Substitutions in a minibinder against a chytrid FMN-binding protein

The target is the pyridoxamine 5'-phosphate oxidase Alr4036 family FMN-binding domain-containing protein from Chytridiomycetes.

Target sequence: MLAGNNDVPAWNPVLVRSYKKNYDQTKNEPVYVQIASAKSNGVPKIQRLVFQDFLRADPKVLLFSAATRNAELMAVVKGSQTHEIFWQMPKTGESFTISGRLYMVAAPTMSHRFGAPPRRVTIGDSDIHPDEFWEQERLRQWKRLSPIFRASFTWPAPGESKHSLPKDGSSVYRAPTVRLTGATGIDTGYKYTRLDAMDENAGVATGLFGALSGFVNGNGRAATNGGQLSKEEELRCVHNGALDNFCLLVMKAVRVEHWTPNTVAPPVRMLYEAMKDGSWTQEELNP

Starting binder: MDKWIEFRLYLGRRVKEFLRQGNLKTAKFAARVMFRDNAKNLARIFRRLAKKAGVDPEEAVREARRYYEEGDLEALIDLDIKLAEKAA

The two are predicted to dock like this:
């Protein structure tokens, strides 16, 4: 942060400190929050969302990770103007209610990718185009995912019937099995193995070849017609498919309520609000 | 590795995969993230790549402009990857 006048909103260090108290950053486990939205018909929808990080260039911006295959979440993100996050801290009992607009940063391969968030959300460096900035950020966050969380992006779409054939034939359950030392940055970091191929009682691994064929041969993939893929091609194909399924959801906070419990005195409720000029007010409310 | 160079290599290689597969639509979408859409941004990017690769920036820009004006996406991507590999 190189600005001469530091405009970090007062709620930001409060949230960061609470986050550090409540979670062990060395374990790199998913951090879950709840997001509330209104569907187009006015019906409320609450869903689980993974908190990913604070944006380094602008601490008012929160990053969440999601799978683009999650059709219910994607529909809500596209269809709602504002969203509210409820974040219950597991150790201190604090909670944060965070309101704002939500933007999606999906892989460049998505034909209907949302436009990049507005420039003022993205820019600590004026030389970088917003599209480039956000794709770099998406890739940076992918590199930080735990092995099992990365593997989850190879899985069938959340919310679809488990008894139905996956709409994407290459989507099968996988787990990481081998860490690839010296991997080429974001392309590969782990070998992913089908769970049904790891279970000796699950039978044959024919689903693996079927899934890879759909992944490689589907929708105009005529170049790979020789049958077996090399091991390296297989890993790259699986990894790239998972990475294409990974998106960031970007929220610029405009209102934060912080609730602090107390066992022998009243709880404390603080309200922080963004003003049009970019400044923030704060006010203690009744709990 | 330089994070920007890593980004160029990753996305450039993805564009080449889609071109090889005949998926021009997806290749163009990904390429828009790399080059945006105009000659001004192209020159800035290739000058930066060339400096990082230790080659003549103005020669790299001239070559990239030629490919851009010809509509030769594959040649443009090949140049980007070549320079990024040199800079890695």
């Amino acid at each position: 942060m190189l600005a001469g006048n530091n405009d970090v909103p007062a709620w930001n260090p409060v949230l960061v400190r609470s986050y550090k108290k409540n979670y062990d950053q060395t374990k790199n486990e998913p951090v879950y929050v709840q997001i509330a939205s209104a569907k187009s018909n006015g019906v409320p929808k609450i869903q689980r969302l993974v908190f990913q990080d604070f944006l380094r260039a602008d601490p008012k911006v929160l990053l969440f990770s999601a799978a683009t295959r999650n059709a219910e979440l994607m529909a809500v993100v596209k269809g709602s103007q504002t969203h509210e996050i409820f974040w219950q801290m597991p150790k201190t009992g604090e909670s944060f209610t965070i309101s704002g607009r939500l933007y999606m940063v999906a892989a460049p391969t998505m034909s209907h990718r949302f436009g990049a968030p507005p420039r003022r959300v993205t820019i600590g460096d004026s030389d970088i185009h917003p599209d480039e900035f956000w794709e770099q950020e998406r890739l940076r966050q992918w590199k930080r995912l735990s092995p099992i969380f990365r593997a989850s992006f190879t899985w069938p779409a959340p919310g679809e019937s488990k008894h139905s054939l996956p709409k994407d034939g290459s989507s099968v359950y996988r787990a990481p099995t081998v860490r690839l030392t010296g991997a080429t940055g974001i392309d590969t970091g782990y070998k992913y193995t089908r769970l049904d191929a790891m279970d000796e009682n699950a039978g044959v691994a024919t689903g693996l070849f079927g899934a890879l064929s759909g992944f490689v041969n589907g929708n105009g993939r005529a170049a790979t017609n020789g049958g077996q893929l090399s091991k390296e091609e297989e890993l790259r194909c699986v990894h790239n498919g998972a990475l294409d399924n990974f998106c960031l959801l970007v929220m610029k906070a405009v209102r934060v309520e912080h609730w602090t419990p107390n066992t022998v005195a009243p709880p404390v409720r603080m309200l922080y609000e963004a003003m049009k000029d970019g400044s923030w007010t704060q006010e203690e409310l009744n709990p | 590795m330089d994070k920007w160079i890593e980004f160029r290599l990753y996305l450039g290689r993805r564009v080449k995969e889609f071109l090889r597969q005949g998926n021009l639509k997806t290749a163009k979408f990904a390429a828009r993230v790399m080059f945006r859409d105009n000659a001004k941004n192209l020159a800035r990017i290739f000058r930066r790549l060339a400096k990082k690769a230790g080659v003549d920036p103005e020669e790299a820009v001239r070559e990239a402009r030629r490919y851009y004006e010809e509509g030769d996406l594959e040649a443009l991507i090949d140049l980007d990857i070549k320079l990024a590999e040199k800079a890695a």

Every structure and outcome here is predicted, and none rests on a binding measurement.

Trial 1. Q: What does Glu6Lys, in helix 1 of the starting binder, do? A: It is predicted to impair binding, so the starting design remains the incumbent, the best so far. Glu6 forms a salt bridge with target Lys143 and a hydrogen bond to the backbone of target Ile186. The variant cannot be placed reliably, but repulsion between the two lysines is a plausible cause.

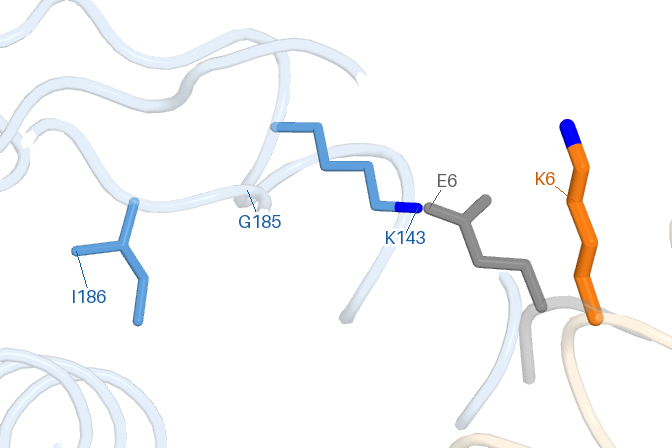
Glu6Lys, with the old side chain in gray, the new one in orange, and target Lys143, Gly185 and Ile186 in blue. Here and below, any dashes link polar atoms that lie close in one sampled model; the description keeps to bonds found in a majority of the models.

Trial 2. Q: How does Arg14Glu, further along helix 1, fare? A: It is expected to reduce affinity and is dropped. Arg14 lies against target Asn240 and pairs with target Asp244. A glutamate would probably repel that aspartate, although the variant's position on the target is uncertain.

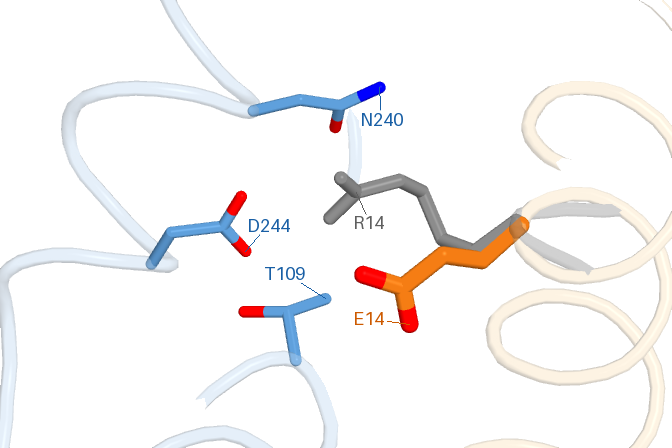
Arg14Glu, with the variant laid onto the earlier pose, near target Thr109, Asn240 and Asp244.

Trial 3. Q: What follows from Lys3Glu, near the beginning of helix 1? A: It is predicted to improve binding greatly, and the variant becomes the incumbent. Lys3 has no lasting partner, whereas Glu3 forms a salt bridge with target Arg56 and rests against target Arg140. An acid appears to suit this basic patch. Elsewhere, binder Arg8 and Arg44 gain salt bridges to target Glu132 and binder Tyr10 reaches target Asp187, while binder Phe29 leaves target Ser111.

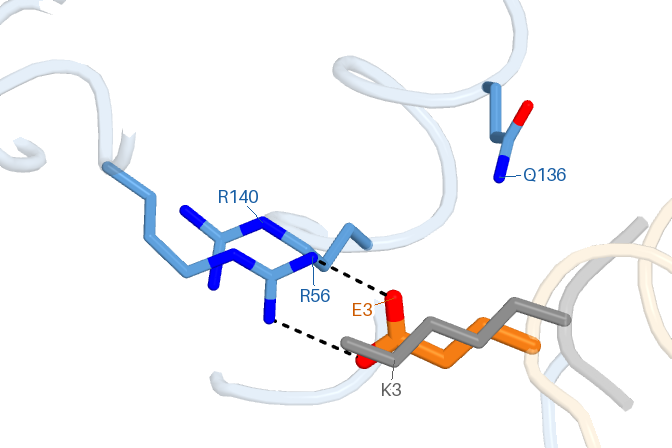
Lys3Glu beside target Arg56, Gln136 and Arg140.

Trial 4. Q: What happens with Tyr10Ile in helix 1 and Ile45Asn in helix 3? A: The pair is predicted to be very damaging and is discarded. Tyr10 touches target Leu139, Ile186, Asp187 and Leu243; isoleucine keeps only Leu139. Asn45 hydrogen-bonds to target Glu132, which Ile45 only grazes. The binder also shifts, parting its Glu6 from target Ile186 and breaking its Arg44 salt bridge to Glu132. This trial alone cannot separate the two substitutions.

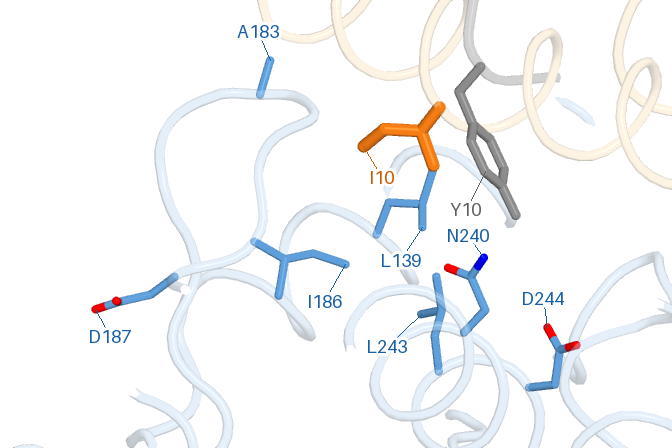
Tyr10Ile among target residues including Leu139, Ile186, Asp187 and Leu243.

Trial 5. Q: How do Arg14Ser in helix 1 and Ala30Phe in helix 2 perform together? A: They are predicted to destabilize the complex severely, and the incumbent stays. Serine loses the arginine's contacts with target Asn240 and Asp244, while Phe30 makes fuller contact with target Pro108 than alanine does. The binder moves, and its Glu6 and Tyr10 lose target Ile186 and Asp187, respectively. The missing salt bridge, the added bulk or both could be responsible.

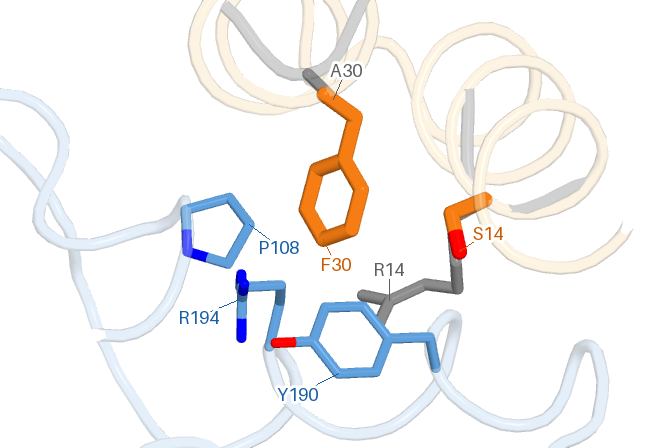
Arg14Ser and Ala30Phe, with the old binder laid onto the new pose, and target Pro108, Tyr190 and Arg194.

Trial 6. Q: What is the effect of Arg36Gly, in the loop after helix 2, with Ala39Asp in helix 3? A: Together they are expected to enhance affinity, and both are carried forward. Arg36 hydrogen-bonds to target His129 and pairs with target Asp131, whereas glycine only brushes His129. Binder Arg32 takes over the Asp131 salt bridge, and binder Arg8 loses its bridge to target Glu132. Position 39 has no persistent contact before or after. Glycine may relax the loop, but neither substitution can be credited alone.

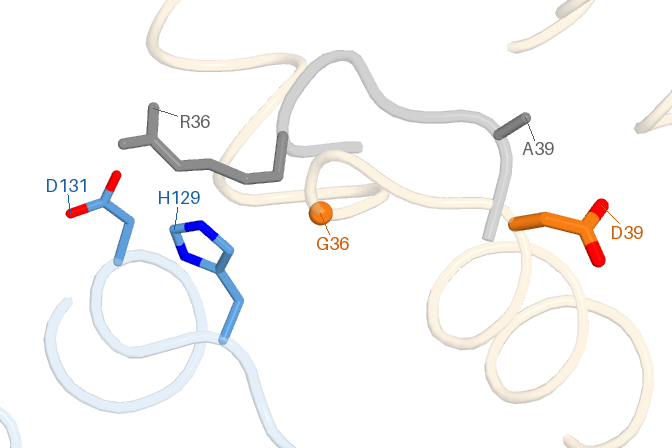
Arg36Gly and Ala39Asp with target His129 and Asp131.

Trial 7. Q: What does Tyr10Ile do by itself? A: It is predicted to impair binding greatly and is rejected. Again only target Leu139 remains of the tyrosine's partners, and binder Glu6 loses its hydrogen bond to target Ile186. New links from binder Arg8 and Glu17 to target Glu132 and Asn240 do not compensate. The shorter, branched side chain apparently cannot span the surface that the ring covers.

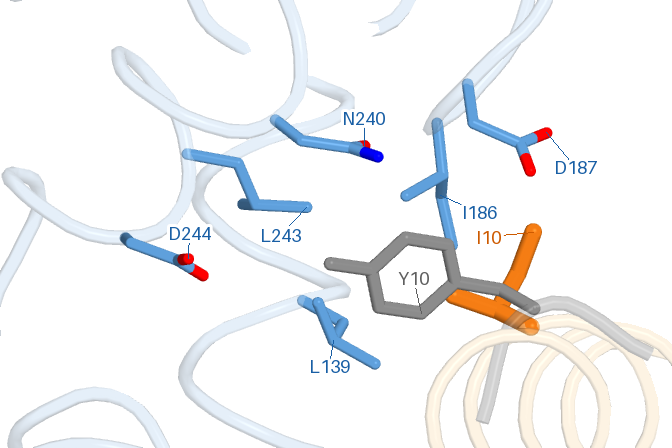
Tyr10Ile alone, with target residues including Leu139, Ile186, Asp187 and Leu243.

Trial 8. Q: How does Phe7Met in helix 1 compare with the incumbent? A: It is predicted to be tolerated, with about the same standing, so Phe7 stays. Both side chains lie against target Gln136 and Leu139, suggesting that a flexible nonpolar chain can stand in for the ring. Binder Glu3 loses its salt bridge to target Arg56.

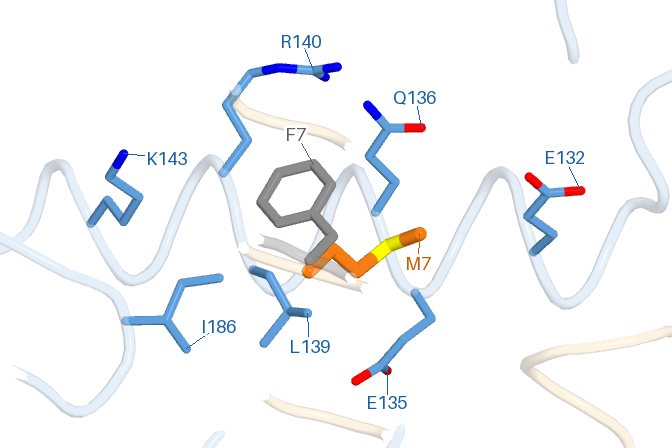
Phe7Met near target residues including Gln136, Leu139 and Arg140.

Trial 9. Q: What comes of Arg13His in helix 1 with Asp37Phe in the loop? A: The combination is expected to reduce affinity and is not kept. Arg13 pairs with target Asp187, and Asp37 hydrogen-bonds to target His129. Neither replacement holds a steady contact, so either lost polar link could explain the result.

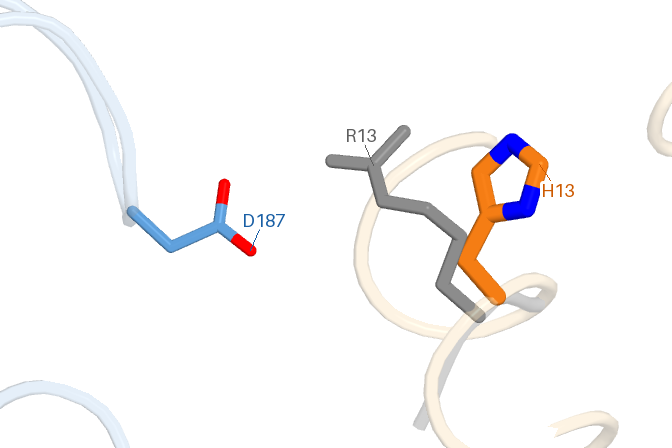
Arg13His with target Asp187.

Trial 10. Q: How does Gly36Thr in the loop affect the complex? A: It is predicted to destabilize it, so Gly36 remains. Threonine sits more fully against target His129, and binder Arg8 regains its salt bridge to target Glu132, so the contacts do not explain the outcome. The loop may need a backbone shape that glycine adopts more easily.

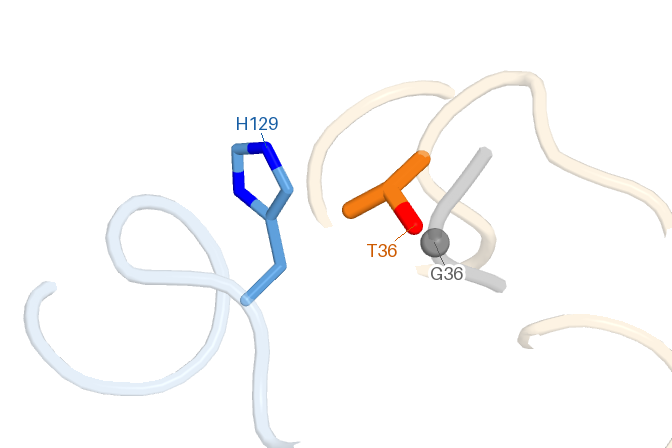
Gly36Thr beside target His129.

Trial 11. Q: What about Phe7Leu in helix 1 with Phe29Tyr in helix 2? A: These substitutions are predicted to be damaging, and the incumbent stands. Leu7 retains target Gln136 and Leu139. Tyr29 keeps target Pro108 but trades target Asp131 for target Arg113, to which it hydrogen-bonds. The contacts show no clear cause, nor which substitution is responsible.

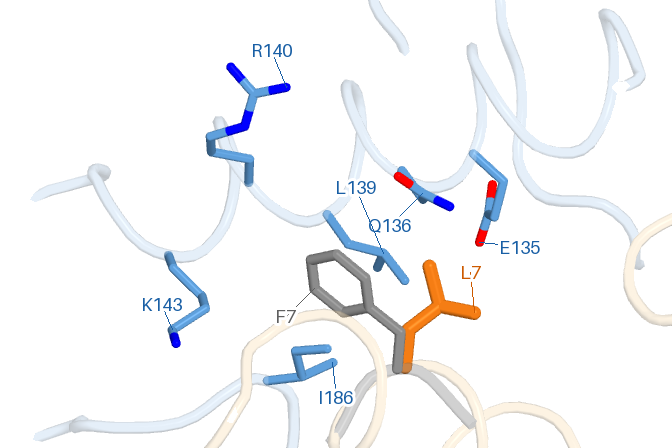
Phe7Leu near target residues including Gln136, Leu139 and Lys143.

Trial 12. Q: What results from Val33Lys in helix 2? A: It is predicted to be advantageous and enters the incumbent. Valine touches target Asp131 and Glu135. Lysine keeps both, reaches target Pro108, hydrogen-bonds to the backbone of target Ala106 and forms a salt bridge with Glu135. Its long stem and charged tip seem well matched to this acidic site. Among other changes, binder Phe7 gains target Lys143, while binder Glu3 loses its bridge to target Arg56.

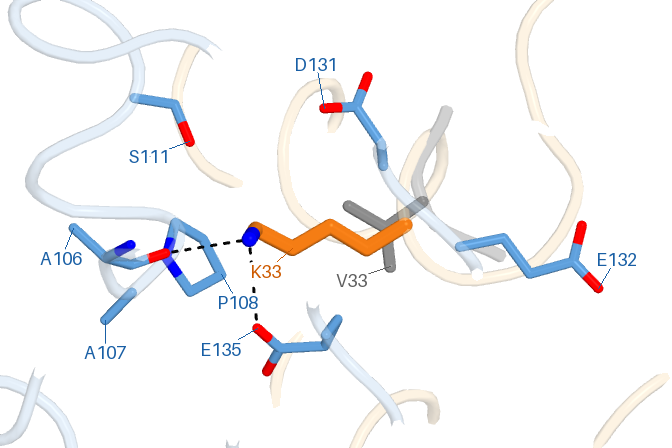
Val33Lys among target residues including Ala106, Pro108, Asp131 and Glu135.

Trial 13. Q: How does Arg44Lys in helix 3 fare? A: It is expected to leave affinity essentially unchanged, and Arg44 is retained. Arginine rests on target Ile128 and pairs with target Glu132; lysine instead engages the side chain and backbone of target Asp127. One salt bridge appears to replace the other.

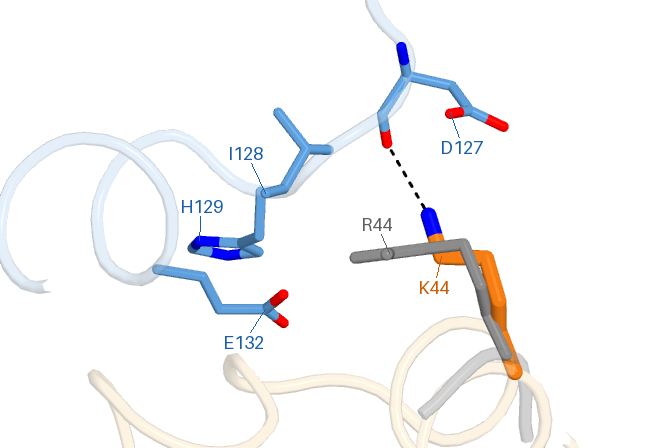
Arg44Lys with target Asp127, Ile128, His129 and Glu132.

Trial 14. Q: What do Phe29Glu in helix 2 and Gly36Ile in the loop do? A: They are predicted to impair binding, and neither is adopted. Phe29 covers target Pro108, Ser111 and His112; glutamate keeps Pro108 and hydrogen-bonds to His112. Ile36 lacks even glycine's faint contact with target His129, and binder Arg13 loses its bridge to target Asp187. Reduced packing or a stiffer loop could each contribute.

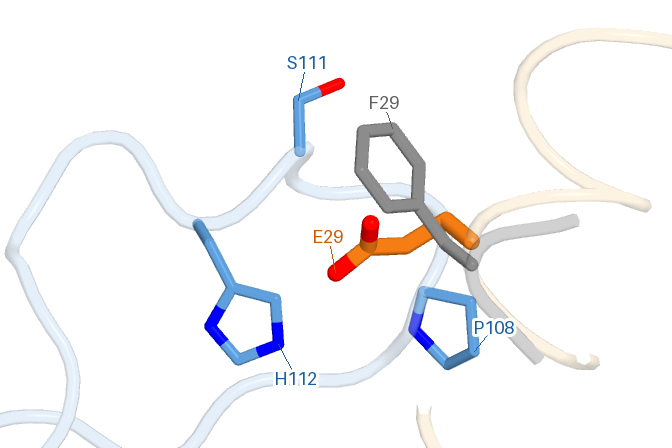
Phe29Glu beside target Pro108, Ser111 and His112.

Trial 15. Q: What is the outcome of Lys33Arg with Met34Tyr, both in helix 2? A: The pair is expected to reduce affinity sharply and is set aside. Arg33 reproduces the lysine's contacts but approaches the like-charged target Arg138. Met34 grazes target Glu132, whereas Tyr34 has no stable partner. Binder Phe7, Phe29 and Arg32 lose packing against target Lys143, Pro108 and Asp131, respectively. Charge repulsion and the tyrosine's bulk are both possible causes.

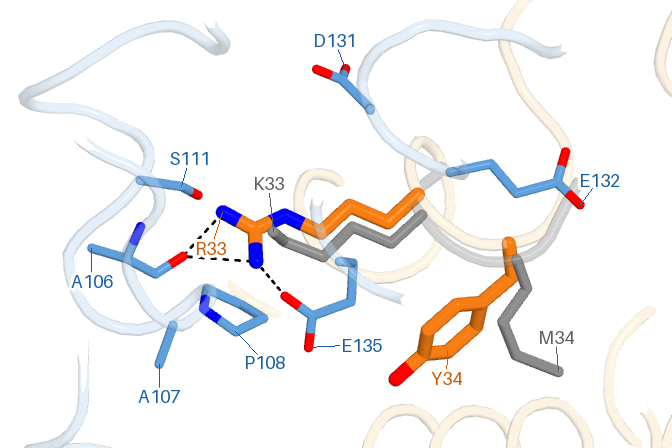
Lys33Arg and Met34Tyr near target residues including Ala106, Pro108, Glu132 and Glu135.

The best design overall is that of trial 12, which carries Lys3Glu, Val33Lys, Arg36Gly and Ala39Asp and is predicted to bind far better than the start.

Final sequence: MDEWIEFRLYLGRRVKEFLRQGNLKTAKFAARKMFGDNDKNLARIFRRLAKKAGVDPEEAVREARRYYEEGDLEALIDLDIKLAEKAA

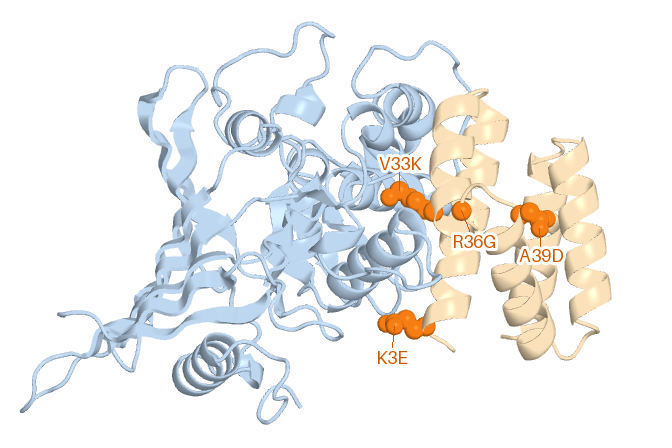
The final complex, with the target in pale blue, the binder in pale orange and the side chains that differ from the start as orange spheres.

On binder helix 1, the predictions favor acids at positions 3 and 6, facing target Arg140 and Lys143, and arginine at 14, facing target Asp244. Between them, they favor tyrosine at 10 across target Leu139, Ile186 and Leu243, with phenylalanine or methionine at 7. Beyond that helix, they favor lysine at 33 against target Glu135, glycine at 36, and either arginine or lysine at 44. Support for keeping binder Arg13, Phe29 and Asp37 comes only from paired substitutions.

The predictions argue against reversing the charge at 6 or 14, shortening Tyr10 to isoleucine, or putting a β-branched residue at 36. Aromatic residues at 30 or 34 and arginine at 33 also warrant caution, though none is tested alone.